Biochemist: The target is histones H3 and H4.

Target sequence: MSVELPFAPVDTIIRRNAGNLRVSSEATEALTRRIQEQGAERAVGAAERATGDGRKTLMPEDFGVETVPDPDALELPIAPVDRIARLDIKDYRVSMDARIALASLLEAEADTVAAAAAMLARHAGRRTVKGEDIELYDELGPYFE

Starting binder: SLKELKRKLKKEKKINKGHRARLAALKAAGASKKERDEAQDEVDDSFSVVLRLEDQIVPAKAALAAQ

Computed backbone of the complex, before any changes:
């Protein structure tokens, strides 16, 4: 999967969750790839739900979002998220609000992963969030619900 | 140019806002599904133009800052 998201907004998301820790470029790159993979997967699921409802336009409810936030409140840029959403779906339209909804979901998950990665770095006695902290969060997933 | 892109972006946001207002009016009036779907497509298509312009502005700003 090519890199669609600029690193700067992802770096900002990590730093706002990292407290006084430093943030490595590897952590930013790892979280960026994770966001893109999650975005593509969520779009495929949303498309399946729209098709099941007889629709060809993805809406916020297809992503499980009831309230669409102001896009100006989001750190993630909408245009790259829209491109990510389209990677693995064809012959679907994506509504304006669905694009914003997906960006909101990905940003919330990125905040969660970043906060967890910061905790992992601190537990290891480090002062830097590394790519391995992002990866370890994913490795721990099967041991939680 | 960056100035021209910003002007186009402002214009297209206004167009998108107009389309969103029309869709809302059609929903409130109980318009047919066909009318609502066509209005929805107009909202979504104009938003795609907004996003394309925003994408073009990012590298234009970076190029200007590097001078």
């Amino acid at each position: 999967m090519s890199v669609e998201l600029p690193f700067a907004p992802v770096d900002t998301i990590i730093r706002r969750n990292a407290g006084n820790l430093r943030v490595s470029s590897e952590a930013t790159e790892a979280l960026t790839r994770r966001i893109q993979e999650q975005g593509a997967e969520r779009a495929v699921g949303a498309a399946e739900r729209a098709t099941g409802d007889g629709r060809k336009t993805l809406m916020p409810e297809d992503f499980g979002v009831e309230t669409v936030p102001d896009p100006d409140a989001l750190e993630l840029p909408i245009a790259p998220v829209d491109r990510i959403a389209r990677l693995d779906i064809k012959d679907y339209r994506v509504s304006m609000d669905a694009r914003i909804a997906l960006a909101s979901l990905l940003e919330a998950e990125a905040d969660t992963v970043a906060a967890a990665a910061a905790m992992l770095a601190r537990h290891a006695g480090r002062r830097t969030v590394k790519g391995e902290d992002i990866e370890l969060y994913d490795e721990l997933g099967p041991y939680f619900e | 140019s960056l100035k021209e892109l910003k002007r186009k972006l402002k214009k297209e946001k206004k167009i998108n806002k107009g389309h969103r207002a029309r869709l809302a009016a059609l929903k409130a009036a109980g318009a047919s599904k066909k009318e609502r779907d066509e209005a929805q497509d107009e909202v979504d298509d104009s938003f795609s133009v907004v996003l394309r312009l925003e994408d073009q502005i990012v590298p234009a700003k970076a190029a200007l800052a590097a001078q």

Structural biologist: All structures and effects here are computed predictions, and none has been confirmed by experiment.

Biochemist: The first round is Asn16Asp/Phe47Leu/Leu51Ala. The binder's Asn16 grazes the target's Met96, Phe47 lies against Ile78, Met96 and Arg99, and Leu51 against Ile78, Ala79 and Asp82. In what direction, if any, would predicted binding move?

Structural biologist: Sharply downward, with no reliable pose. Shrinking two hydrophobic side chains probably hollows out the interface, though the three mutations can't be judged separately.

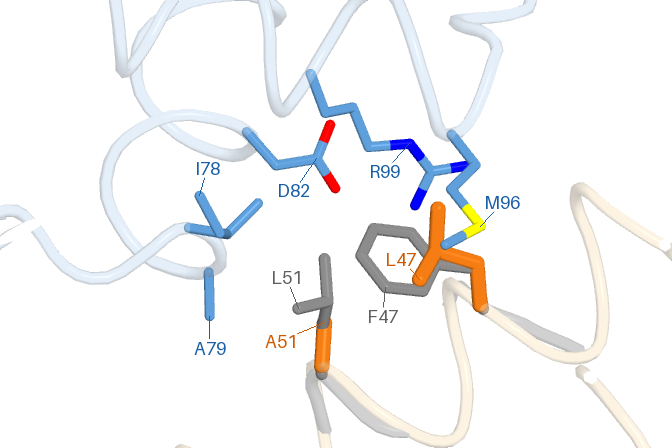
Phe47Leu/Leu51Ala on the parent's pose, with old side chains gray, new ones orange, and the target's Ile78, Ala79, Asp82, Met96 and Arg99 blue. These views use one predicted model apiece and draw its polar contacts as dashes; the text goes by what most predictions agree on, which may be fewer bonds.

Biochemist: In Gln40Phe/Asp44Glu, Gln40 only brushes the target's Met59 and Ser95. Asp44 rests on Ser95 and hydrogen-bonds to Met96's backbone and, through its own backbone, to Arg99. Does this compromise predicted recognition?

Structural biologist: Yes, severely, and the binder's placement becomes uncertain. Glutamate may overshoot the backbone hydrogen bond, or phenylalanine may crowd the edge.

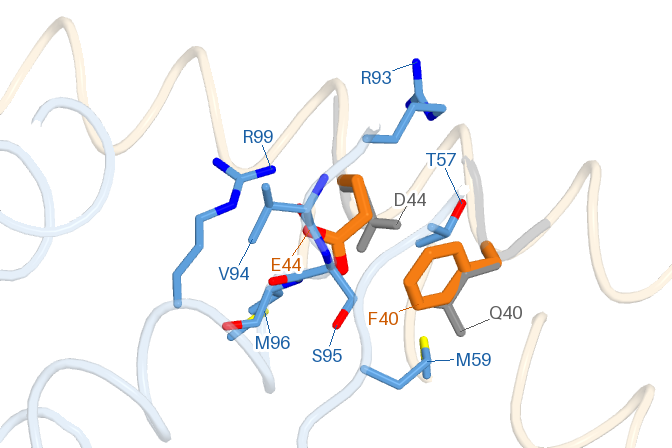
Gln40Phe/Asp44Glu on the parent's pose, near the target's Met59, Ser95, Met96 and Arg99.

Biochemist: Phe47Val alone replaces the ring touching the target's Ile78, Met96 and Arg99. Which direction does modelled binding move?

Structural biologist: Far downward, leaving no trustworthy pose. Valine is hydrophobic too, but presumably too short to span those residues.

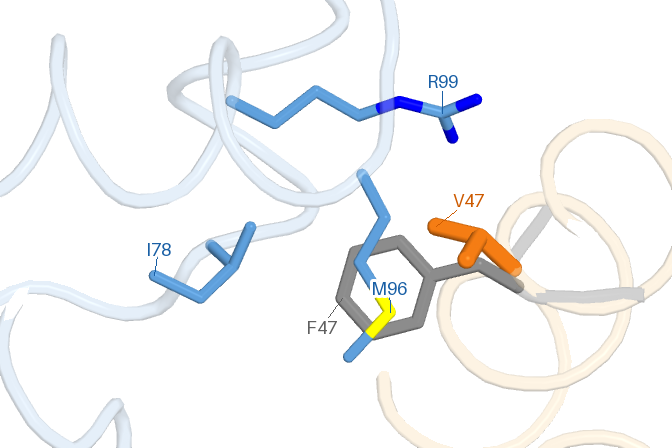
Phe47Val on the parent's pose, with the target's Ile78, Met96 and Arg99.

Biochemist: Lys27Ile/Glu42Lys/Val50Ile changes residues with no steady hold on the target. Would predicted binding shift?

Structural biologist: It falls steeply, and no pose is dependable. The contacts don't explain this; the binder's own fold or charge balance may be disturbed.

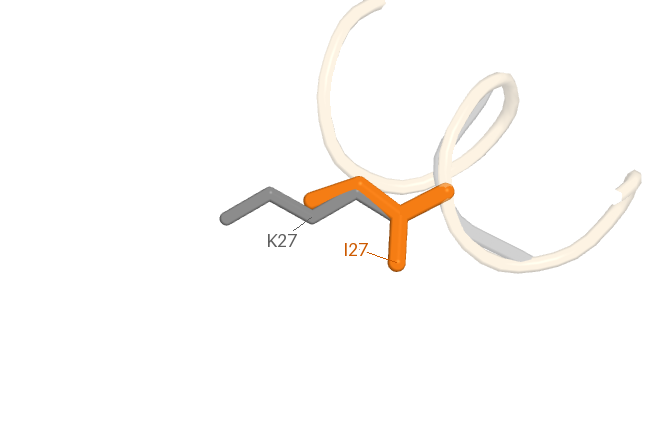
Lys27Ile on the parent's pose, with no target residue close enough to draw.

Biochemist: Asp41 meets the target's Arg93 through packing, a salt bridge and a backbone hydrogen bond. Does Asp41Trp compromise expected recognition?

Structural biologist: Yes, badly, with no convincing pose. Tryptophan cannot pair with arginine as an acid does, and its bulk may be hard to accommodate.

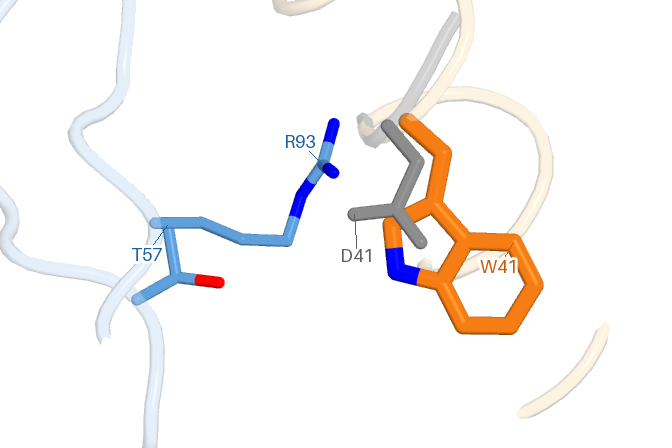
Asp41Trp on the parent's pose, beside the target's Thr57 and Arg93.

Biochemist: Asp45 also forms a salt bridge with the target's Arg93. Which way does computed binding go with Asp45Val?

Structural biologist: A long way down, and the pose is unresolved. Losing the charge is the likely cause, although valine also suits helices poorly.

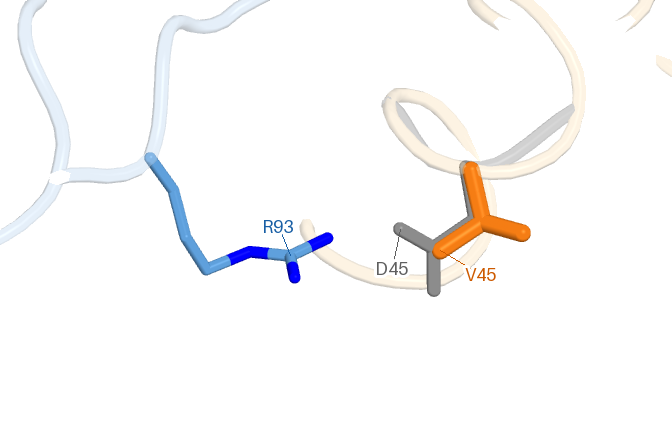
Asp45Val on the parent's pose, with the target's Arg93.

Biochemist: Asp41Gly removes the side chain that packs and pairs with the target's Arg93. In what direction, if any, would predicted binding move?

Structural biologist: Downward, though less than with tryptophan. Gly41 just grazes Arg93. Both variants lose the salt bridge, which suggests that the charge matters and bulk adds a further penalty.

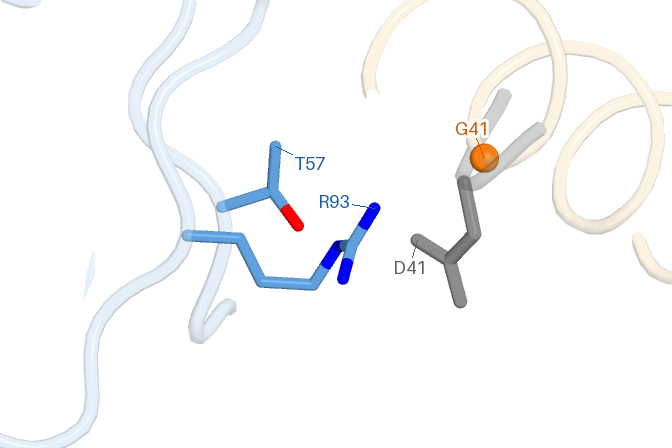
Asp41Gly near the target's Thr57 and Arg93.

Biochemist: Asp37, on the binder's second helix, makes no lasting target contact. Does Asp37Met compromise modelled recognition?

Structural biologist: No, it improves, and this becomes the parent sequence. Met37 makes no steady contact here either, so the interface offers no explanation. Methionine's greater preference for helices may help.

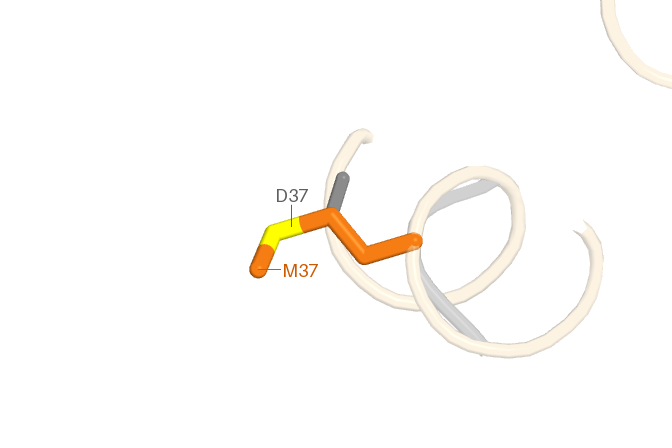
Asp37Met, with no target residue near enough to show.

Biochemist: In Ser48Asp/Val58Ala/Ala60Leu, Ser48 hydrogen-bonds to the target's Arg99, while the other two have no stable contacts. Which direction does predicted binding move?

Structural biologist: Upward, and all three join the parent sequence. Asp48 forms a salt bridge with Arg99, plausibly outweighing repulsion from the target's nearby Asp82. Ala58 and Leu60 stay off the interface, but may still contribute.

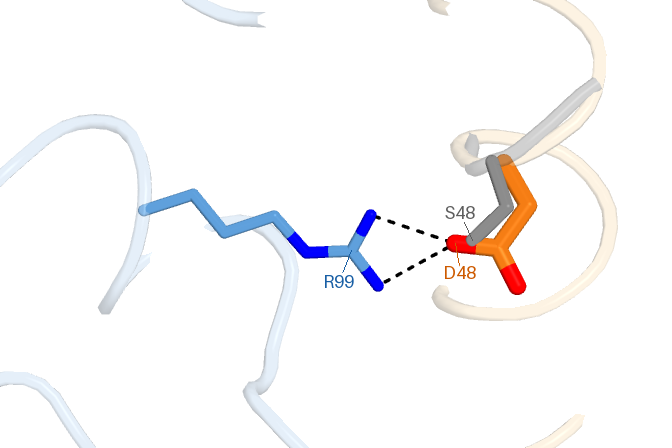
Ser48Asp with the target's Arg99.

Biochemist: Next is Asp44Asn/Phe47His/Asp55Tyr. Asp44 holds the target's Ser95 and Met96 backbone, Phe47 covers Ile78, Met96 and Arg99, and Asp55 pairs with Arg83. Where would expected binding go?

Structural biologist: Steeply down, without a credible pose. Two charges vanish and a hydrophobic ring turns polar; any of these could be responsible.

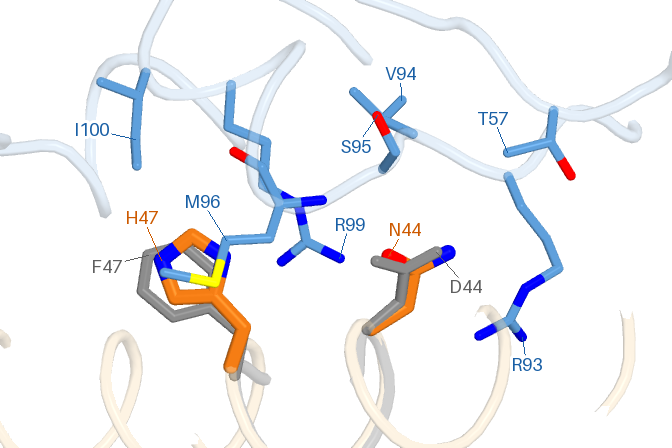
Asp44Asn/Phe47His on the parent's pose, near the target's Ser95, Met96 and Arg99.

Biochemist: Asp44Ile changes only the residue that sits on the target's Ser95 and bonds to Met96's backbone. Is predicted recognition compromised?

Structural biologist: Yes, heavily. Ile44 lies against Arg93 and Ser95, but its side chain cannot hydrogen-bond. Packing apparently doesn't replace that polar anchor.

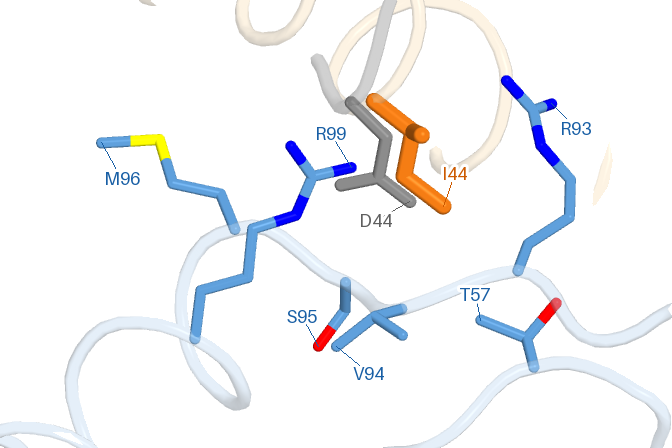
Asp44Ile among the target's Arg93, Ser95, Met96 and Arg99.

Biochemist: And Asp44Gln, at that same contact with the target's Ser95 and Met96? Which way does modelled binding move?

Structural biologist: Far downward, with no settled pose. Glutamine can hydrogen-bond, but is longer and neutral, so the site seems to need aspartate's reach and charge together.

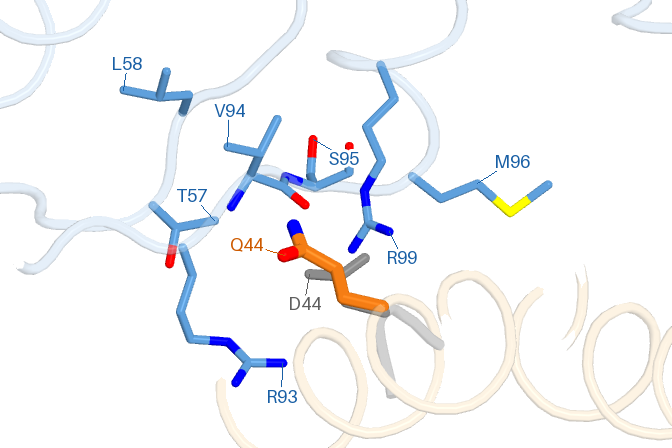
Asp44Gln on the parent's pose, near the target's Ser95, Met96 and Arg99.

Biochemist: Phe47Gly takes away the ring lying on the target's Ile78, Met96 and Arg99. Would computed binding move, and in what direction?

Structural biologist: Sharply downward, and the docking is unreliable. Glycine probably leaves that surface uncovered and may loosen the binder's helix.

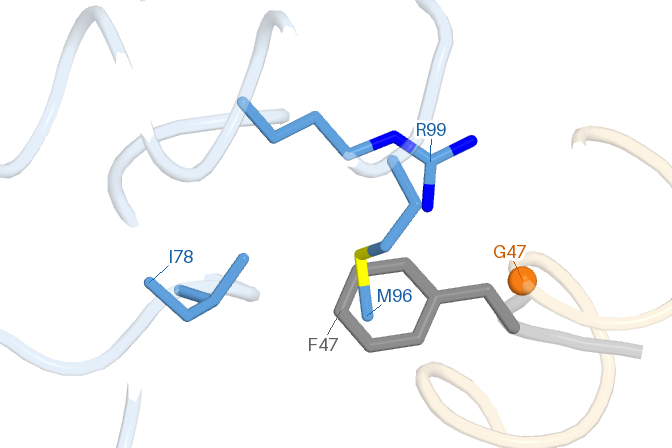
Phe47Gly with the target's Ile78, Met96 and Arg99.

Biochemist: In Val43Ala/Asp44Gln/Asp55Ser, Val43 touches the target's Met96, Asp44 engages Ser95 and Met96, and Asp55 pairs with Arg83. Does predicted recognition suffer?

Structural biologist: Yes, greatly, and no firm pose emerges. Asp44Gln does that alone, so we learn little about the other two.

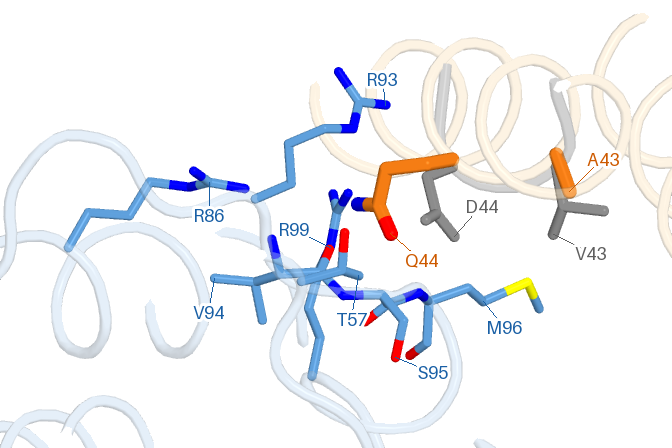
Val43Ala/Asp44Gln on the parent's pose, near the target's Ser95, Met96 and Arg99.

Biochemist: Asn16Val/Asp55Trp alters a faint contact with the target's Met96 and the salt bridge to its Arg83. Which direction does expected binding take?

Structural biologist: Steeply downward. Val16 packs against Met96, and Trp55 against Ala79, Pro80 and Arg83. The added packing seemingly can't repay the lost salt bridge, though Val16 may share the blame.

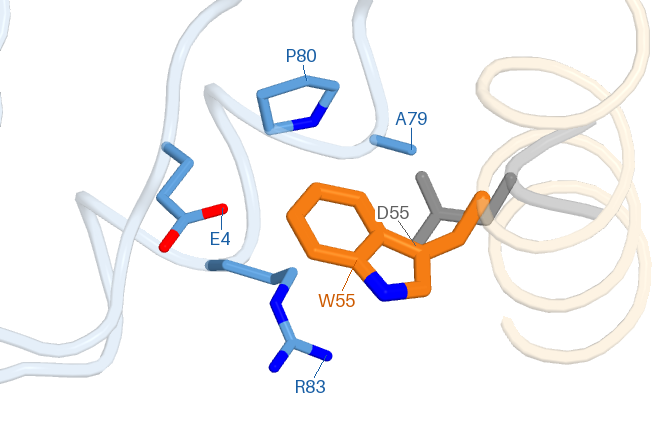
Asp55Trp with the target's Glu4, Ala79, Pro80 and Arg83.

Biochemist: In Asp55Glu/Pro59Glu, Asp55 pairs with the target's Arg83, and Pro59 has no steady partner. In what direction, if any, would predicted binding move?

Structural biologist: Upward, and both enter the parent sequence. Glu55 keeps the salt bridge and also reaches the target's Ala79. Glu59 gains no steady contact, but removing proline may regularize the helix. Either could account for the gain.

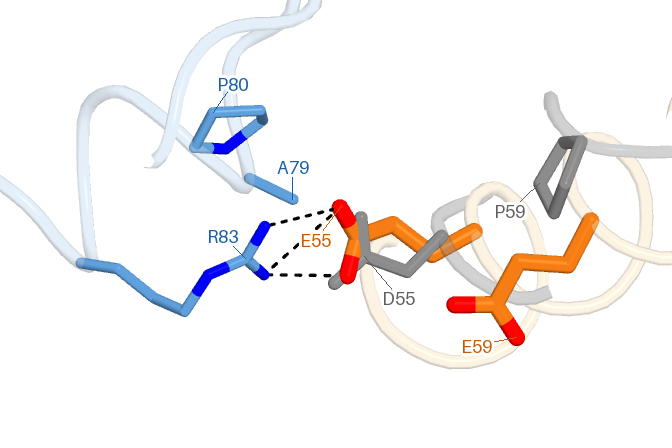
Asp55Glu/Pro59Glu near the target's Ala79, Pro80 and Arg83.

Biochemist: Does Glu55Asn, replacing that contact with the target's Ala79 and salt bridge to Arg83, compromise modelled recognition?

Structural biologist: Yes, strongly. Asn55 loses Ala79 and scarcely reaches Arg83. This single mutation supports the idea that the position needs a negative charge.

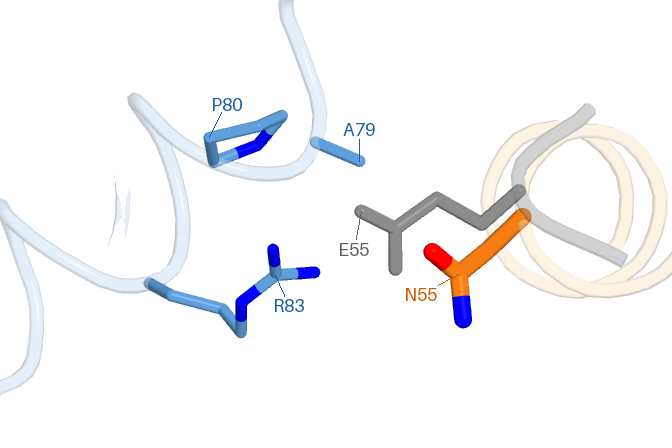
Glu55Asn with the target's Ala79, Pro80 and Arg83.

Biochemist: Phe47Ser swaps the ring against the target's Ile78, Met96 and Arg99 for a hydroxyl. Which way does predicted binding move?

Structural biologist: Far downward, with no dependable pose. Like valine and glycine, serine is presumably too small to fill the site.

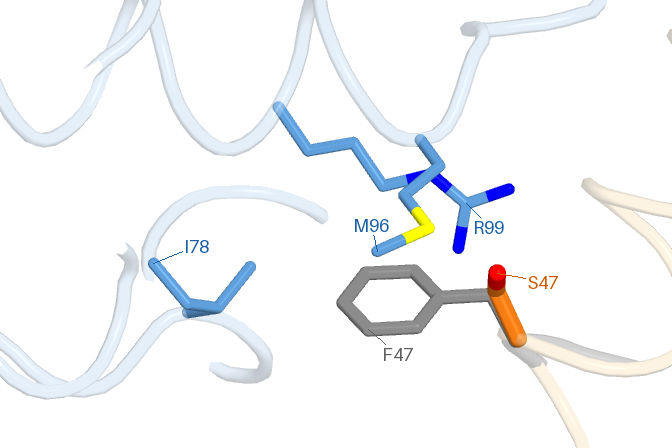
Phe47Ser on the parent's pose, with the target's Ile78, Met96 and Arg99.

Biochemist: In Asn16Phe/Asp48Tyr, Asn16 skims the target's Met96, and Asp48 pairs with Arg99 close to Asp82. Where would computed binding go?

Structural biologist: Sharply down, and the binder docks differently. Phe16 lies against the target's Ser25 and Glu29, while Tyr48 has no steady contact. The lost salt bridge or either new ring might disfavor the original pose.

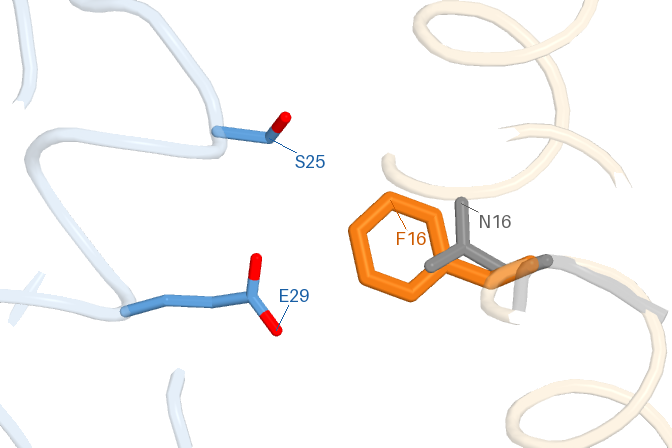
Asn16Phe beside the target's Ser25 and Glu29, with the parent binder laid onto the new pose.

Biochemist: Which design comes out best overall?

Structural biologist: The one carrying Asp37Met/Ser48Asp/Asp55Glu/Val58Ala/Pro59Glu/Ala60Leu. It is predicted to bind far better than the start, with a confidently modelled interface. In this complex, Met37 also rests on the target's Thr57, and Gln40 on its Met59.

Final binder: SLKELKRKLKKEKKINKGHRARLAALKAAGASKKERMEAQDEVDDSFDVVLRLEEQIAELKAALAAQ

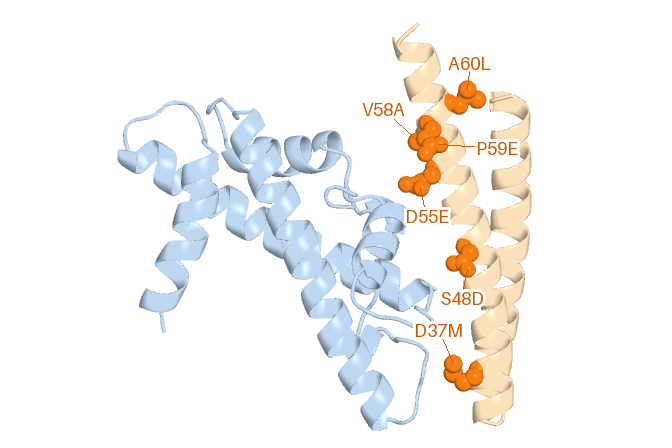
The whole final complex, with the target pale blue, the binder pale orange and side chains that differ from the start as orange spheres.

Biochemist: So what does this target want from a binder?

Structural biologist: The predictions favor a helix with a hydrophobic patch flanked by acids. Phe47 supplies a large ring against the target's Ile78, Met96 and Arg99. Beside it, Leu51 covers Ile78 and Ala79, while Val43 and the first helix's Arg20 rest on Met96, though these three are not tested individually. Position 44 favors aspartate, whose short side chain bonds to the target's Met96 backbone.

The other acids meet the target's arginines: Asp41 and Asp45 pair with Arg93, Asp48 with Arg99, and Glu55 with Arg83. Asp48 and Glu55 arrive with other mutations, so their individual benefit is inferred.

The predictions argue against shrinking Phe47, replacing Asp44, or trading salt bridges for neutral side chains, even ones that add packing. Positions away from the interface also need care, since mutations there move predicted binding in both directions.